Interviewer: What chemical problem does this site pose for a binder?

Designer: The target, a GIY-YIG domain-containing protein from the PVC group, presents nonpolar side chains and prolines among many arginines. A binder has to cover the greasy surface while accommodating the positive charge around it. Ours is a helical minibinder of 68 residues. Every structure and binding change we discuss is a computed prediction, with no measurement behind it.

Interviewer: The target sequence is: MAKQLRYRLCRKSGRYPAWLDQVRRKSGAYVIRDRATHATLYVGESHTGRLGKTITRHFQAWTGKTAGDTFRRGRVEVAVIPCPPASAVACQERLIRRLRPPGNQYGTGEEAPF

The starting binder, our initial working design, is: SLADLYEEIVFAYLELLMYLLKKNKDNPERRAILSKEMEDLFDIWMEFWNRVIDALDEEEEEEEEESQ

This is the structural model for those sequences.
């Protein structure tokens, strides 16, 4: 299948895994998928060196009104790809084009920046 | 580390390809070549990064088992 990404749980023991700390201050793109179905749920980016914080905001307390932005840690898996700040949006757009996630409203099939 | 050096090299090449795409906005033939090169580099980088994350995950699992 997609051998290009490795997805991991962010275990719910209160502490985030070490790989998340490794990318904490990096820029890049990330993908969130359903743990059970492997369906891609969301593709995001950080071009400001805030990958860790940007990812963990998706696991904040459930608000009930913003379902697309919030996921339960035990129900999803995350893959992360560091890239230069200037390329983070382009990396995100490439992933959206390849994975076509329903949670991203602009999966354009048109010309990407690269 | 070698991983850090490889990251620096890959990122420098990604940035160069982005710059060249900008400079050749009116040359579709060159843009197609540059775009393919960029897609190839992105795939290589993703495979490498997947292995880095796998190693970190394995290290953490070993530490937790030994601490229990």
């Amino acid at each position: 299948m997609a051998k290009q990404l490795r997805y991991r749980l962010c275990r719910k023991s209160g502490r985030y895994p070490a790989w998340l700390d490794q990318v904490r201050r990096k820029s890049g793109a990330y993908v969130i998928r359903d743990r059970a179905t492997h369906a891609t749920l969301y593709v995001g980016e950080s071009h400001t060196g805030r990958l860790g914080k940007t990812i963990t905001r998706h696991f904040q307390a459930w608000t009930g009104k913003t379902a697309g932005d919030t996921f339960r840690r035990g129900r999803v898996e995350v893959a992360v790809i560091p890239c230069p700040p200037a390329s983070a949006v382009a990396c995100q757009e490439r992933l959206i084009r390849r994975l076509r996630p329903p949670g991203n409203q602009y999966g354009t099939g048109e010309e990407a920046p690269f | 580390s070698l991983a850090d050096l490889y990251e620096e090299i890959v990122f420098a090449y990604l940035e160069l390809l982005m710059y060249l795409l900008k400079k050749n906005k009116d040359n579709p033939e060159r843009r197609a070549i540059l775009s393919k090169e960029m897609e190839d580099l992105f795939d290589i980088w993703m495979e490498f990064w997947n292995r880095v994350i796998d190693a970190l995950d394995e290290e953490e699992e070993e530490e937790e088992e030994e601490s229990q």

Following F11Q and D43E, how does the binder compare with the start?

Designer: It is predicted to bind worse, so neither mutation stays. Originally, F11 on the binder's first helix rests against target P82, C83 and P84, while D43 on the second helix forms salt bridges with target R94 and R98. The variant cannot be placed reliably, so its contacts cannot tell us which mutation is responsible.

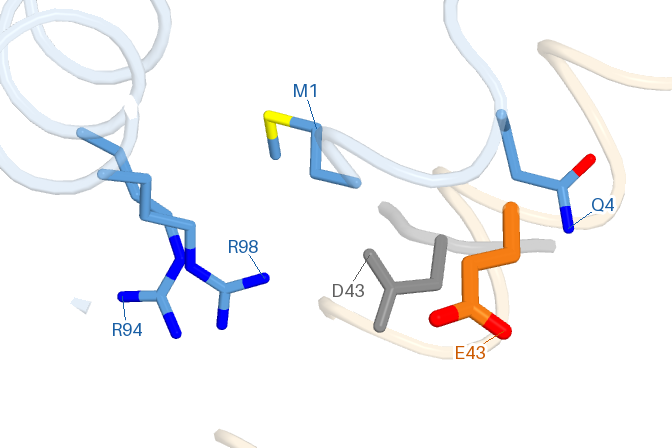
D43E is shown with the old side chain in gray, the new in orange, and target M1, Q4, R94 and R98 in blue. Dashes in these pictures mark polar contacts in a single prediction; a bond that most other predictions lack is treated as absent in the text.

Interviewer: Would you estimate that F42M with D43E strengthens, weakens or preserves binding?

Designer: Strengthens it greatly, by this prediction, and this becomes the working design. Binder F42 lies against target I81, C91, R94 and L95, whereas M42 only grazes M1, I81 and C91. Binder E43 trades the salt bridges for contact with target Q4. These sparser contacts do not explain the gain. Since D43E is tolerated here, F11Q looks the likelier cause of the earlier loss.

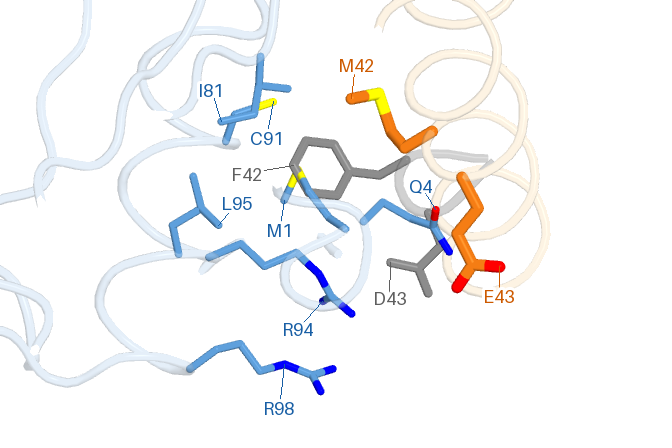
F42M and D43E are shown with target M1, Q4, I81, C91, R94, L95 and R98.

Interviewer: How do L21Y and M38F affect the thermodynamic favourability of binding?

Designer: It is essentially unaffected in the model, and the working design stands. Binder position 21 touches target P113 with either side chain. F38 keeps the methionine's contact with target F114 and adds S87 and P113, so extra aromatic surface here seems to earn little.

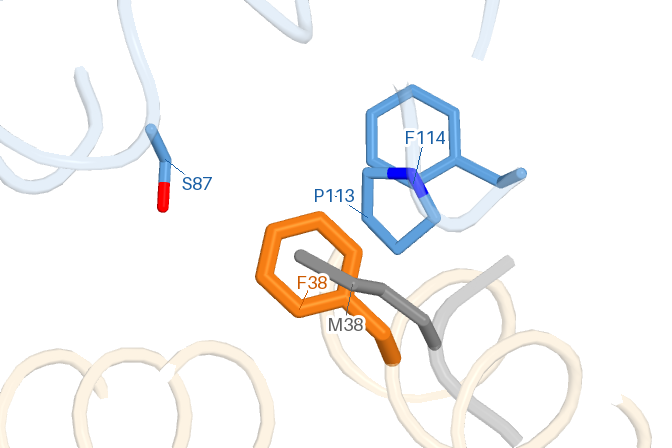
M38F is shown with target S87, P113 and F114.

Interviewer: After L14F and L56V, how does the variant compare with the working design?

Designer: It is predicted to bind better, and both mutations carry forward. On the first helix, L14 reaches only target P84, while F14 also covers C83, S87 and C91. On the second, V56 keeps target Q22 and adds A18. Binder S35 also exchanges a hydrogen bond to the target's P113 backbone for one to R94. The larger ring plausibly fills space better, though either mutation could supply the gain.

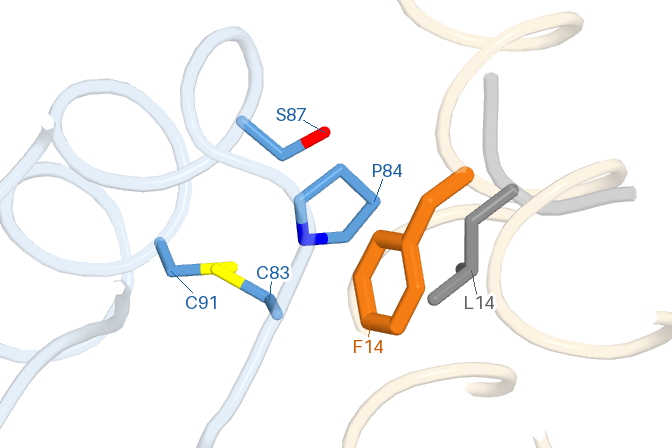
L14F is shown with target C83, P84, S87 and C91.

Interviewer: What is your best estimate for E39D with I53S?

Designer: Binding weakens, by this prediction, so both are dropped. Binder E39 touches target M1 and R94 and pairs with R98; the shorter D39 pairs only with R94. Binder I53 contacts target R8, W19 and Q22, but serine retains just R8. Both side chains lose reach, which may account for the decline.

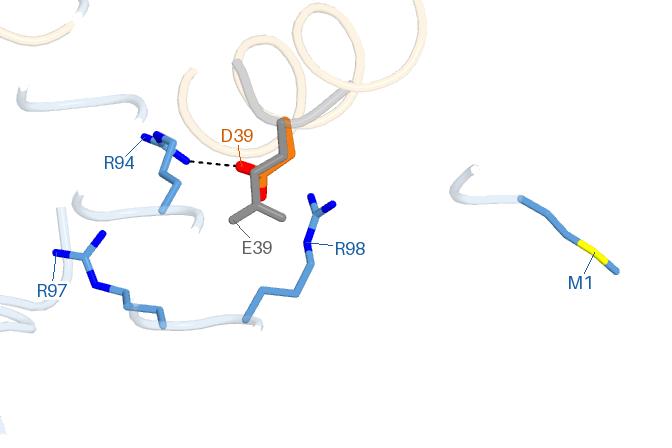
E39D is shown with target M1, R94, R97 and R98.

Interviewer: What happens to favourability when E39D comes with N50R?

Designer: It goes down in the model, and neither is kept. D39 now pairs with both target R94 and R98, but again lacks the glutamate's packing. Binder N50 makes hydrogen bonds with target Q4 and R8, whereas R50 merely leans on R6. Losing those bonds while adding positive charge near arginines is a plausible cost.

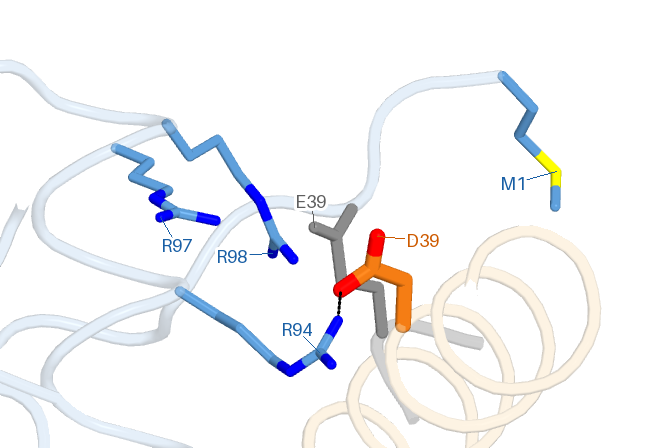
E39D is shown beside target M1, R94, R97 and R98.

Interviewer: Following S35L and D54E, how does the binder compare?

Designer: It is expected to bind comparably, so the working design stays. Binder L35 replaces the hydrogen bond to target R94 with packing against R94 and F114. Binder D54 forms salt bridges with target R6 and R8, while E54 scarcely reaches R8. A gain may offset a loss, or both changes may matter little.

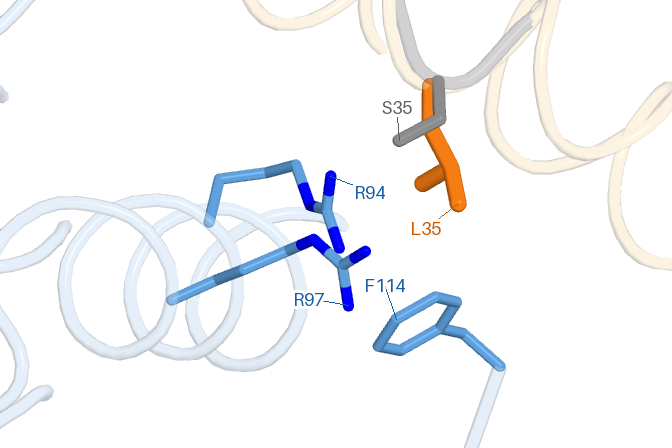
S35L is shown with target R94, R97 and F114.

Interviewer: Do F11G and E60W strengthen, weaken or preserve binding?

Designer: They weaken it severely, by this prediction, and are discarded. No dependable bound arrangement emerges. Glycine removes the ring that covers target P82 through P84 and tends to destabilize helices. Tryptophan removes the charge with which binder E60 pairs with target R11. Either could be damaging.

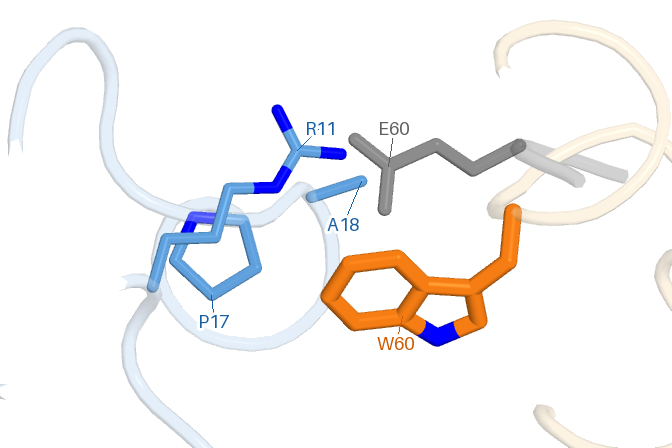
E60W is shown with target R11, P17 and A18, with the variant laid onto the earlier design's pose.

Interviewer: How does favourability respond to F14N and M42L?

Designer: Its predicted value falls sharply, and we keep the working design. There, F14 covers target C83, P84, S87 and C91, and M42 now sits against M1, I81, C91, R94 and L95. The variant's placement is too uncertain to read. A small polar amide probably substitutes poorly for the ring, and branched leucine may fit differently from methionine.

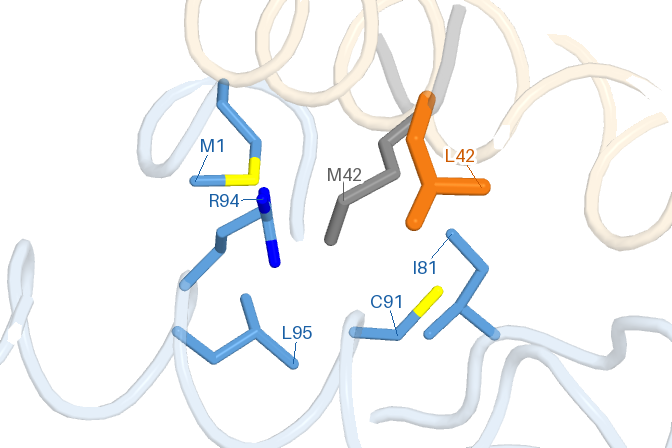
M42L is shown with target M1, I81, C91, R94 and L95, with the variant laid onto the earlier design's pose.

Interviewer: With I53R and E60M, how does binding compare?

Designer: It is predicted to be worse, so neither stays. Binder R53 makes a hydrogen bond to target Q22 but gives up isoleucine's contacts with R8 and W19. M60 finds no lasting partner, where E60 engages target R11 and the backbone of A18. Both mutations also make the binder less negative, which probably suits this arginine-rich surface poorly.

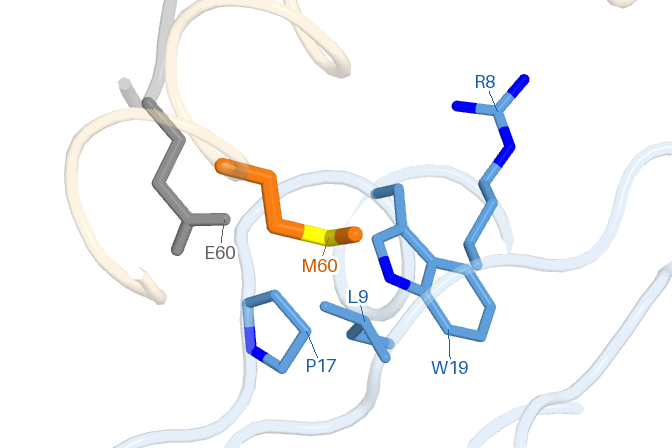
E60M is shown with target R8, L9, P17 and W19, with the old binder laid onto the new pose.

Interviewer: What would you estimate for M46I and I53M?

Designer: Binding strengthens, by this prediction, and both enter the working design. Binder position 46 still contacts target M1, Q4, L5 and I81, and position 53 still contacts R8, W19 and Q22. A closer fit is possible, but the unchanged partners do not explain the improvement.

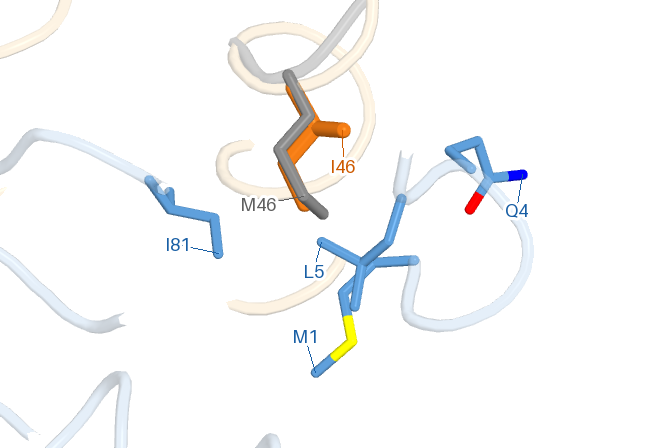
M46I is shown with target M1, Q4, L5 and I81.

Interviewer: How is favourability affected by F11L and E43K?

Designer: It drops steeply in the model, and both are rejected. Binder L11 keeps target C83 and P84 but loses P82. K43 still touches target Q4, without glutamate's hydrogen bond or its M1 contact. Every variant so far that replaces F11 fares worse, suggesting that the ring matters, perhaps because aromatic faces pack well against proline. Each carries another mutation, however.

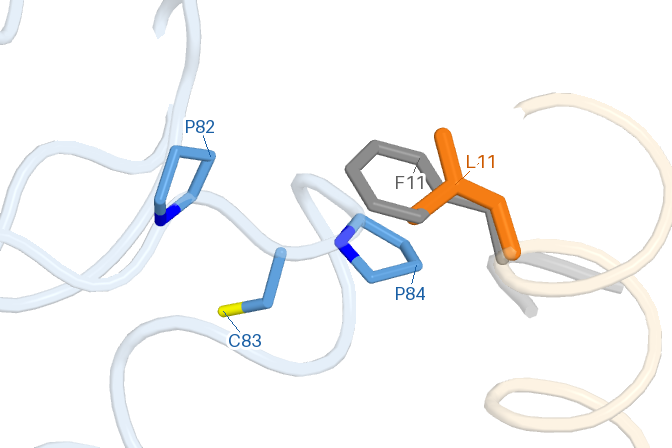
F11L is shown with target P82, C83 and P84.

Interviewer: Following M18R and E60R, where does the binder stand?

Designer: It is predicted to bind worse, leaving the working design in place. Binder M18 lies against target S87 and A90, while R18 touches A86 instead. Binder R60 gains a salt bridge with target D21, but loses the one with R11 and sits near both R11 and R15. That repulsion may outweigh the new pairing.

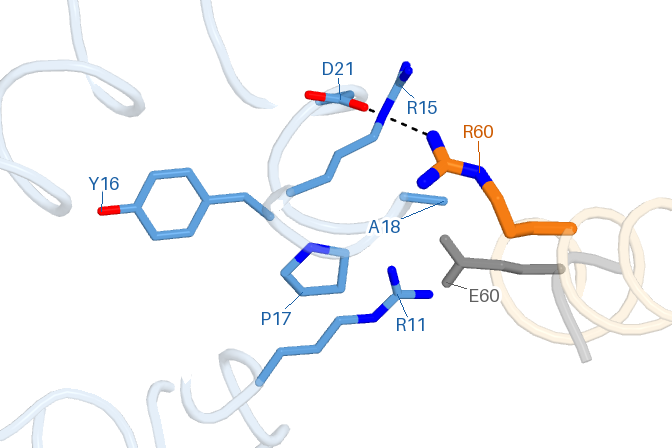
E60R is shown with target R11, R15, A18 and D21.

Interviewer: Would E15R with E43A strengthen, weaken or preserve binding?

Designer: Preserve it, by this prediction, and neither is adopted. Binder position 15 rests on target P84 with either charge. A43 keeps target M1 but loses Q4, which suggests that glutamate's hydrogen bond there is dispensable.

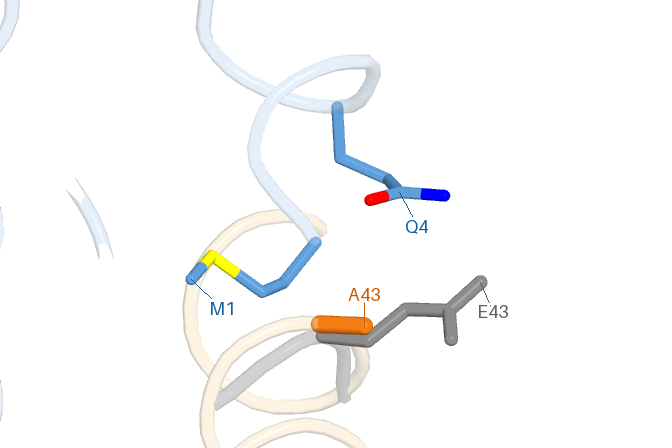
E43A is shown with target M1 and Q4.

Interviewer: What do L21A and I46M do to favourability?

Designer: The model leaves it about level, so the working design is unchanged. Binder A21 still touches target F114. M46 keeps target I81 and adds V80, but leaves M1, Q4 and L5. Restoring methionine at little apparent cost hints that I53M drives the earlier gain, although L21A clouds that comparison.

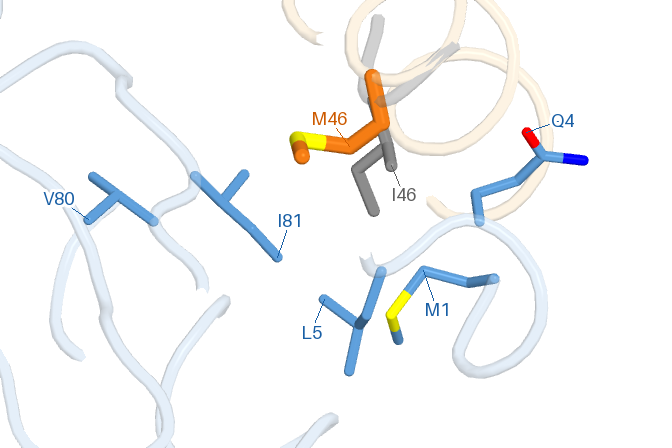
I46M is shown with target M1, Q4, L5, V80 and I81.

Interviewer: After F14Y and R31M, how does the variant compare?

Designer: It is expected to bind worse and is set aside. Binder F14 contacts target C83, P84 and C91, whereas Y14 touches P84 and S87. The added hydroxyl may be unwelcome beside the cysteines. Binder R31 only brushes target F114 and M31 has no stable contact, so I suspect the tyrosine more.

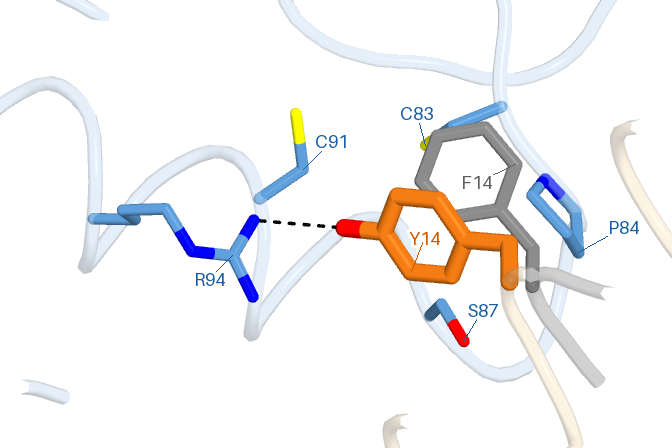
F14Y is shown with target C83, P84, S87, C91 and R94.

Interviewer: What is your estimate for M42I with D57R?

Designer: Binding weakens greatly, by this prediction, and neither is kept. Binder I42 holds target C91 and R94 but loses M1 and L95. R57 forfeits aspartate's salt bridge to target R8 and finds no steady replacement. The binder also shifts, and its E39 parts from target R98. Poorer packing and charge reversal could both contribute.

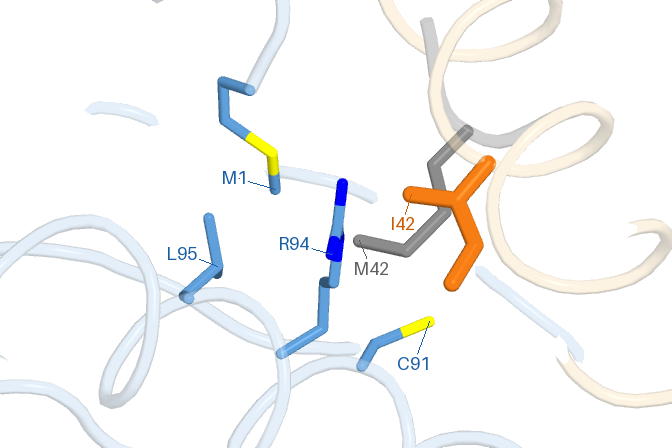
M42I is shown with target M1, C91, R94 and L95.

Interviewer: Which design comes out best overall?

Designer: The one carrying L14F, F42M, D43E, M46I, I53M and L56V. It is predicted to bind far better than the start, with a confidently modelled interface. Its sequence is: SLADLYEEIVFAYFELLMYLLKKNKDNPERRAILSKEMEDLMEIWIEFWNRVMDAVDEEEEEEEEESQ

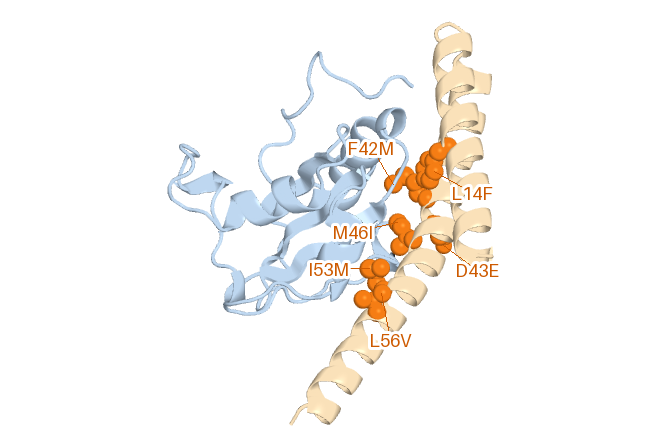
The final complex is shown with the target in pale blue, the binder in pale orange, and side chains that differ from the start as orange spheres.

Interviewer: What does this target want from a binder?

Designer: The predictions favour a nonpolar centre, though paired mutations make each position's role an inference. That means phenylalanines at binder positions 11 and 14 over target P82 through P84 and C91, and flexible methionine at 42 against target C91, R94 and L95. Position 46 seems to accept isoleucine or methionine, and 53 suits a nonpolar side chain that reaches target W19. Binder W45 and W49 also contact target P82, but no variant tests them.

Around that centre, the predictions favour acidic side chains facing the target's arginines: binder E39 with R98, D54 with R6 and R8, D57 with R8, and E60 with R11, plus N50 for hydrogen bonding. They disfavour smaller or more polar residues at binder positions 11 and 14, branched ones at 42, a shorter acid at 39, and positive charge at 18, 43, 50, 53, 57 or 60. Extra bulk facing target P113 and F114 brings no clear predicted benefit.